User: A phenylalanine flanked by an arginine and a tyrosine marks a site on my target, the ECF subfamily RNA polymerase sigma-24 subunit from Bacillales. How does my 67-residue minibinder meet it?

Target: MIPDIDLVKEIKAGSHSAMEVLVKRYYKQIYAFIYRRTGNKDIAYDLTQEVFMKMLKSIHTYKEKAQFKSWLYTLAVNHSNDYFRSKAFQATQMTDELSDSHSSNENVPYIFEKKERRREIIDAIKSLPEFQSTTILLRFYHDFKIKEIATIMQTNDSTVKSRLRQGMEKLKSTLQRGDDNEKAKRS

Starting binder: MTLVERLREAVKAGNFPEVADKALKAMREILANGGDEEFDEEEDDDNFGYSTLWGQLLKLALYLAFS

Folding the sequences together gives this model.
């Protein structure tokens, strides 16, 4: 696997193939991160495209002191935050219909049961205040260290640790309080 | 070998989404049995959140949710 820094050097030299490799390397992770924050697959698709366009436009500003992955996630967090700020301004209008508009997927009964279990943890994450859910995802899914999360989220280590603790406590409460009973009732 | 050790080895080996299903079930069983370990806020930054069984299982469960 070609190191990120070597791909970045080739992209700066005009390599389209290095560009494709780097985008493919990170596309699913960035999309998943943004999807978890927005809850809407179409919005996440658009925002993800915009993140990678920003990455390519600003690739010359990337400094090797930081890991490329952390730098890219900073772009994703900042761009998602801009979306939420804009959404708060516009969403005072109407349609607060939540983001459940899954593209429909027929023909997968065997996946339906696994999808229900996946939905439980996703719903628990989405029930958290946004800073807490973002910090938990960065820590436990994306495997960033405390200092990296502080950089990505433009805060300090103490705040990151506090957000993790509070988010974990809320997750435990959500999973413990009869989610099992409510899932069983729904079936 | 304990359940946690078996699940951790499966994750290291890159094994099956079904490992994450078992992780979520184990997380609920820990809570149903009266609790879990608390965060050590003075835990080393590299391991913060991972020193508890429940935190390790959360990591596994998130792989399922987003794979």
């Amino acid at each position: 696997m070609i190191p990120d820094i070597d791909l970045v050097k080739e992209i700066k030299a005009g390599s389209h193939s290095a560009m494709e490799v780097l985008v493919k390397r990170y596309y699913k992770q960035i999309y998943a991160f943004i999807y978890r924050r927005t809850g809407n697959k179409d919005i996440a698709y658009d925002l993800t495209q915009e993140v990678f366009m920003k990455m390519l436009k600003s690739i010359h500003t990337y400094k090797e002191k930081a890991q490329f992955k952390s730098w890219l996630y900073t772009l994703a967090v900042n761009h998602s935050n801009d979306y939420f700020r804009s959404k708060a301004f516009q969403a005072t209008q109407m349609t607060d219909e939540l983001s459940d508009s899954h593209s429909s997927n027929e023909n997968v009964p065997y996946i339906f049961e696994k999808k229900e279990r996946r939905r439980e943890i996703i719903d628990a994450i989405k029930s958290l205040p946004e800073f807490q859910s973002t910090t938990i995802l960065l820590r436990f899914y994306h495997d960033f260290k405390i200092k990296e999360i502080a950089t990505i989220m433009q805060t300090n280590d103490s705040t990151v640790k506090s957000r993790l603790r509070q988010g974990m406590e809320k997750l435990k409460s959500t999973l413990q309080r009869g989610d099992d009973n409510e899932k069983a009732k729904r079936s | 070998m304990t359940l946690v050790e078996r699940l951790r080895e499966a994750v290291k080996a890159g094994n099956f989404p079904e490992v994450a299903d078992k992780a979520l079930k184990a997380m609920r069983e820990i809570l149903a049995n009266g609790g879990d370990e608390e965060f050590d806020e003075e835990e080393d930054d590299d391991n913060f959140g991972y020193s508890t069984l429940w935190g390790q299982l959360l990591k596994l469960a998130l792989y399922l949710a987003f794979s």

Expert: Binder Y50, L58 and L62 gather around that phenylalanine, target F140. Helices 2 and 3 of the binder and the loop between them form the interface. All structures and outcomes here come from comparing computed models, not from measurements.

User: The start is the initial parent sequence. What does D36G+F48E do? In the binder's loop, D36 grazes target K172, while F48 rests against target I146, K161 and L164.

Expert: This variant is predicted to be harmful, and it has no reliable placement on the target. Putting a charge where a ring meets nonpolar side chains may be the cost, though the substitutions aren't separated.

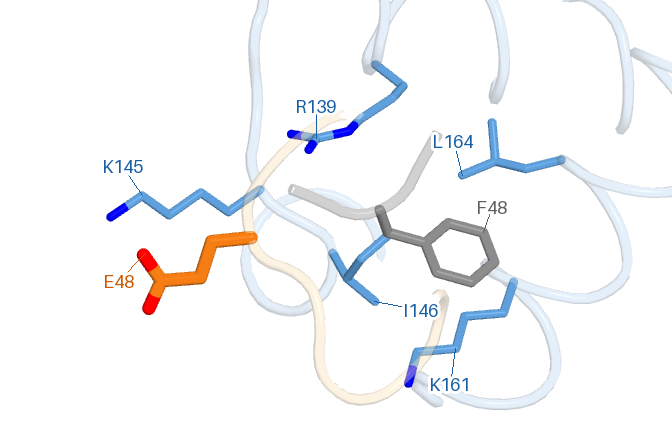
F48E overlaid on the parent's pose near target I146, K161 and L164, with the old side chain gray, the new one orange and target residues blue. Only one of the repeated predictions is pictured each time, with dashes for its possible hydrogen bonds; the description keeps to bonds found in a majority of the models.

User: And L24P+R28G, in helix 2? L24 touches target R117 and E120, and R28 forms a salt bridge with that glutamate.

Expert: The predicted effect is negative, and the binder's position becomes uncertain. Proline and glycine both tend to destabilize helices, and glycine cannot supply the bridge, so either could contribute.

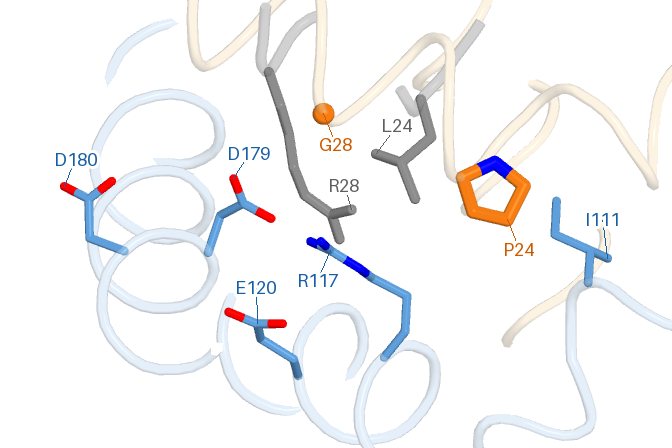
L24P+R28G with target R117, E120 and D179.

User: What about E37R, at a loop position with no stable target contact?

Expert: It is predicted to be harmless but brings no gain. Arginine finds no lasting partner either, which probably explains why the charge reversal is tolerated.

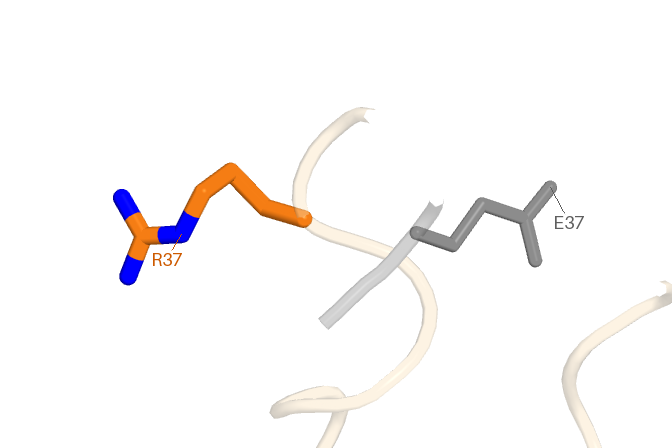
E37R, with no target residue near enough to draw.

User: L62 in helix 3 lies against target I125, F140 and Y141. How does L62V fare?

Expert: The variant is predicted to bind more tightly and becomes the parent sequence. Valine touches the same residues, so the contacts don't explain the gain; a smaller side chain may simply fit more easily.

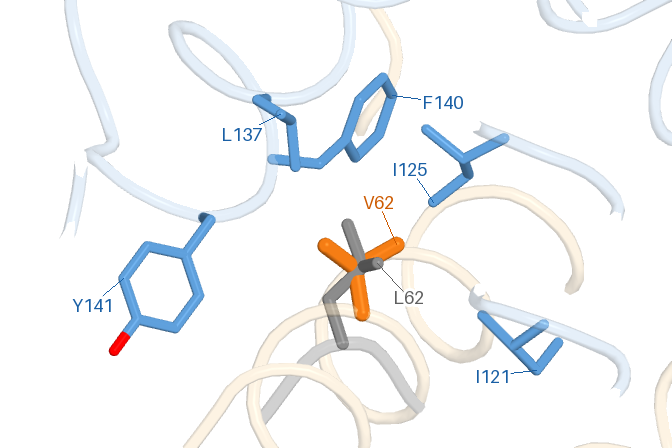
L62V among target I125, F140 and Y141.

User: What happens with P17D+G49I? P17 in helix 2 has no regular partner, and loop residue G49 only brushes target F140 and M168.

Expert: The pair is predicted to be helpful, and both are carried forward. D17 touches target K114 and forms a salt bridge with R118, while I49 nestles against target R139, F140, L164 and M168. Charge pairing, added nonpolar contact or both could be responsible.

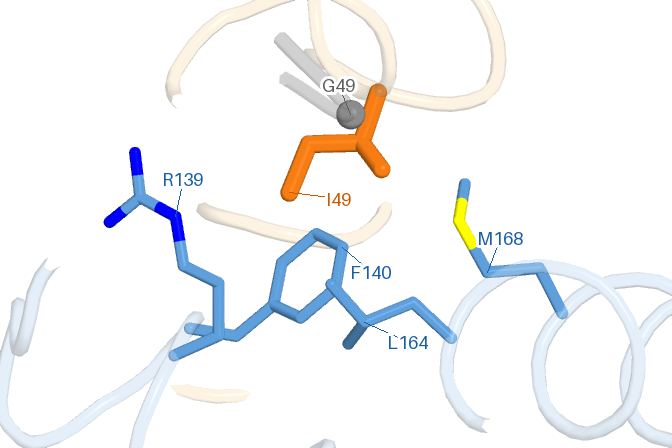
G49I beside target R139, F140, L164 and M168.

User: Consider D46Q+Y50W, in the loop. D46 touches target K145 and hydrogen-bonds with R139 and I146; Y50 leans on target F140.

Expert: The predicted effect is strongly negative, with no dependable bound arrangement. Tryptophan may crowd the loop, or the lost negative charge may matter beside target K145.

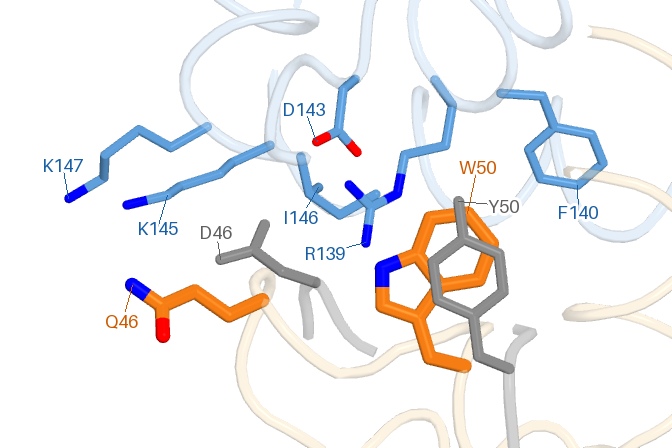
D46Q+Y50W with target R139, F140, K145 and I146.

User: How about W54L+K59I, in helix 3? W54 covers target M168, L171 and K172. K59 hydrogen-bonds to the backbone of target F140 and pairs with target D143.

Expert: This variant is predicted to bind far more weakly and cannot be placed with confidence. Leucine offers less surface than tryptophan, and isoleucine cannot make lysine's polar contacts; either loss might account for it.

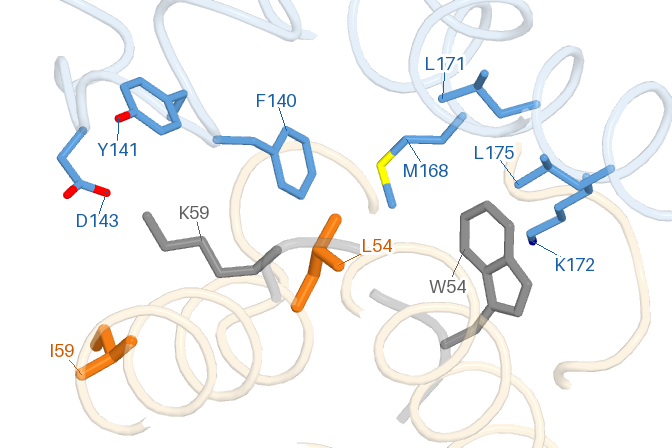
W54L+K59I overlaid on the parent's pose, with target F140, D143, M168 and L171.

User: And D17H+V62M? In the parent sequence, D17 meets target K114 and R118, and V62 meets target F140 and Y141.

Expert: Together they are predicted to be harmful. H17 keeps target K114 but loses the salt bridge, while M62 reaches target I125, I136, L137 and F140. The missing charge could be the cause, as could the return to a longer side chain at position 62.

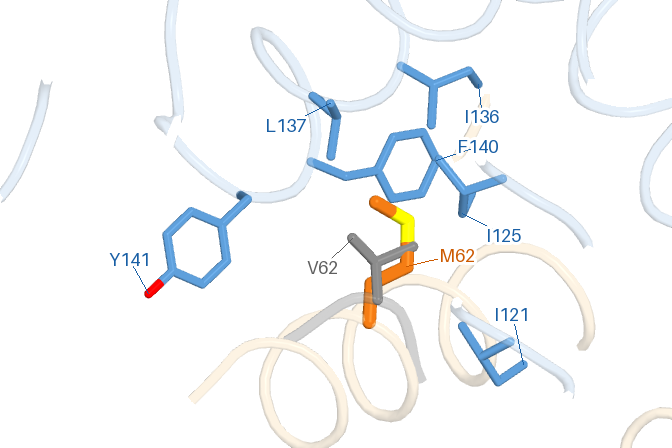
V62M among target I125, I136, L137 and F140.

User: What does F16D+M27I do? In helix 2, F16 just skims target R118, as M27 does target L175.

Expert: It is predicted to be very harmful. D16 gains a salt bridge with target R118 and I27 still skims L175, so their contacts don't explain it. Perhaps the original nonpolar residues support the binder's own fold.

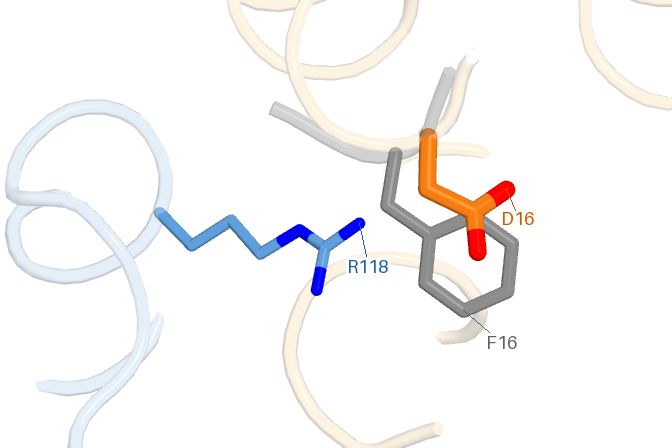
F16D next to target R118.

User: F66, at the end of helix 3, contacts target R36, I122, I125, L137 and Y141. What about F66L?

Expert: The variant is predicted to bind more weakly. Leucine retains target R36 and Y141 but no longer reaches the other three. That lost nonpolar contact seems costly, at least with the rest of this parent sequence unchanged.

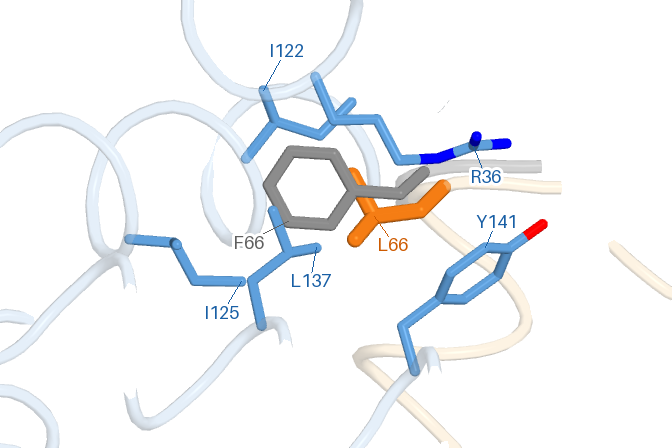
F66L with target R36, I122, I125, L137 and Y141.

User: How does D46Q+I49W compare? D46 sits by target R139, K145 and I146, and I49 against target R139, F140, L164 and M168.

Expert: Here the predicted effect is negative. Q46 preserves the hydrogen bonds but leaves target K145, and W49 loses target L164. Tryptophan may fit less well than isoleucine, although both variants containing D46Q fall behind, so that substitution is also suspect.

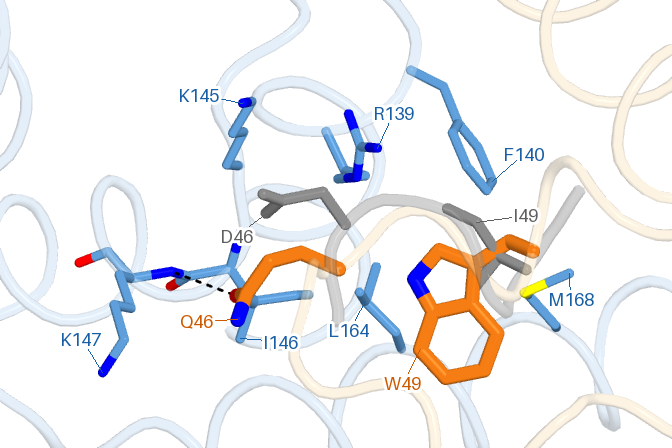
D46Q+I49W near target R139, K145, L164 and M168.

User: What of K59R, given that K59 engages target F140 and D143?

Expert: The predicted effect is neutral, so the parent sequence stays. Arginine drops the hydrogen bond to target F140 but still rests on it and pairs with D143, which appears sufficient.

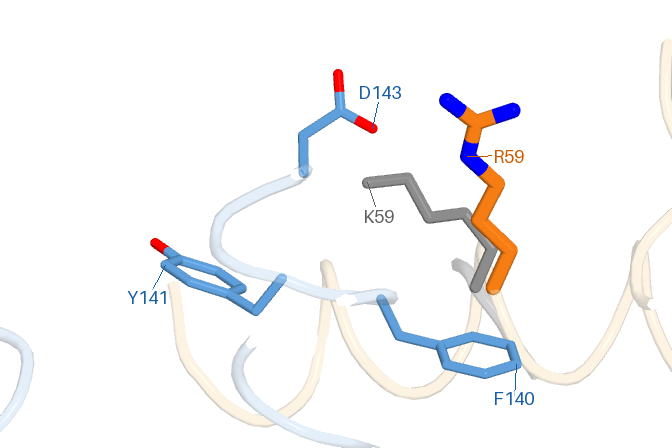
K59R beside target F140, Y141 and D143.

User: And F39V+K59R, which also changes a loop residue lying on target R165 and M168?

Expert: That combination is predicted to be harmless and isn't carried forward. R59 behaves as before, while V39 has no persistent contact, suggesting that this ring is dispensable.

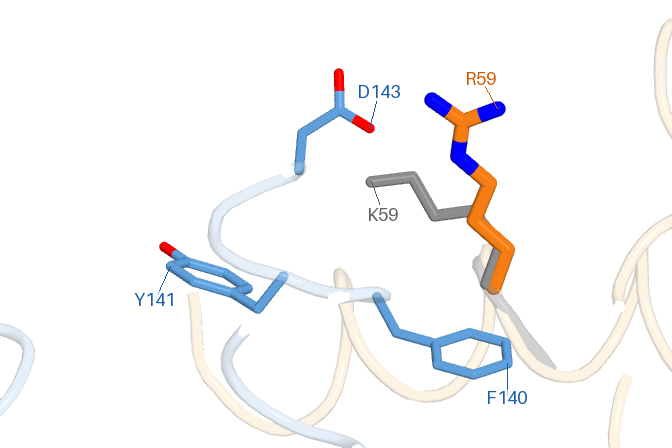
K59R in the paired variant, with target F140, Y141 and D143.

User: What about E41D+A61L? Loop residue E41 lacks a steady partner, and A61 in helix 3 touches target I121.

Expert: Predicted binding is about unchanged, and neither is kept. D41 forms a salt bridge with target R165, and L61 still touches I121. A bridge from a flexible loop may be worth little.

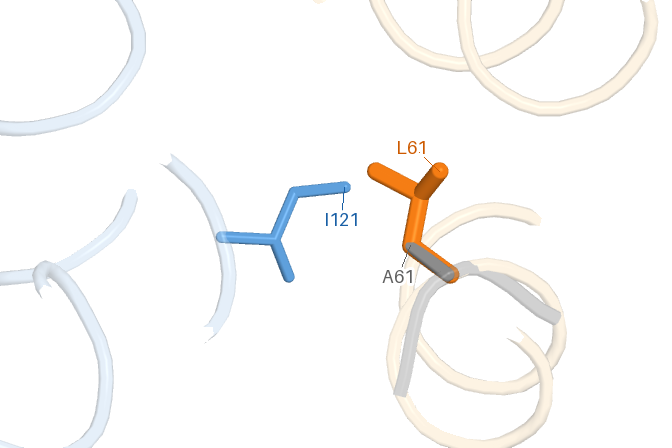
A61L against target I121.

User: How does L64A+F66L fare? In helix 3, the backbone of L64 hydrogen-bonds to target R118, and F66 contacts target R36, I122, I125, L137 and Y141.

Expert: This variant is predicted to bind far more tightly and becomes the parent sequence. A64 keeps the backbone bond, L66 again touches only target R36 and Y141, and binder A65 now rests against target R118. Since F66L alone is predicted to be harmful, L64A makes the difference in this pairing. The contacts don't clearly show why; a smaller residue might let the helix end settle better.

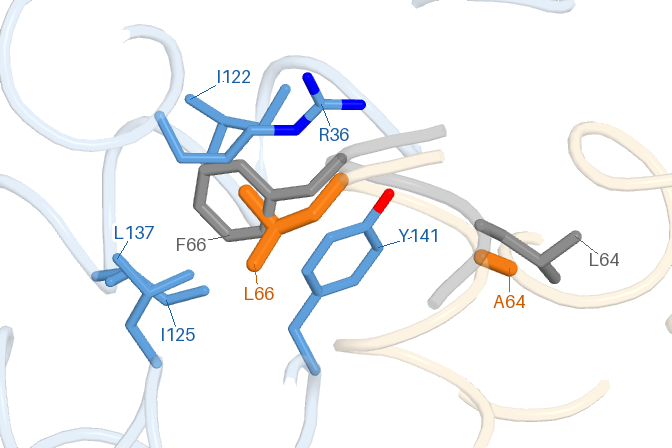
L64A+F66L with target R36, I122, L137 and Y141.

User: Which design ranks highest overall?

Expert: The one carrying P17D+G49I+L62V+L64A+F66L, predicted to bind far more tightly than the start: MTLVERLREAVKAGNFDEVADKALKAMREILANGGDEEFDEEEDDDNFIYSTLWGQLLKLAVYAALS

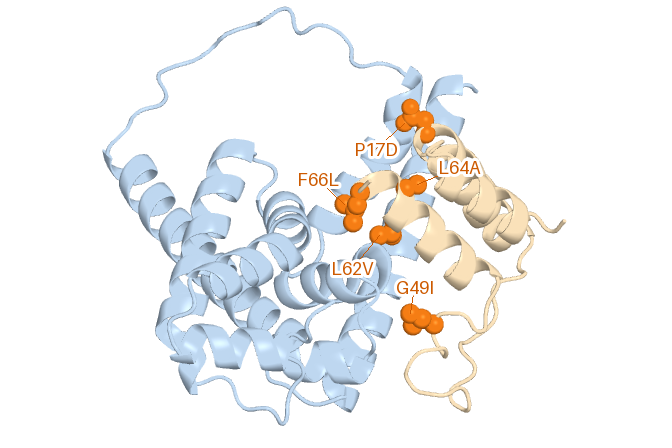
The final complex, with the target pale blue, the binder pale orange and side chains that differ from the start as orange spheres.

User: So what does this target want from a binder?

Expert: The predictions favor nonpolar cover over target F140 and M168, supplied by binder I49, Y50, W54, L58 and a compact V62. Around it they favor complementary charges: binder D17 facing target R118, R28 facing target E120, and lysine or arginine at 59 facing target D143. At the end of helix 3, they favor leucine at 66 when alanine occupies 64.

They disfavor helix-breaking residues in helix 2, acidic replacements for binder F16 or F48, loss of D46, tryptophan at 49 or 50, and shrinking W54. Those cautions come from paired substitutions, so each is an inference. More contacts alone aren't enough: the predictions favor side chains sized to their space.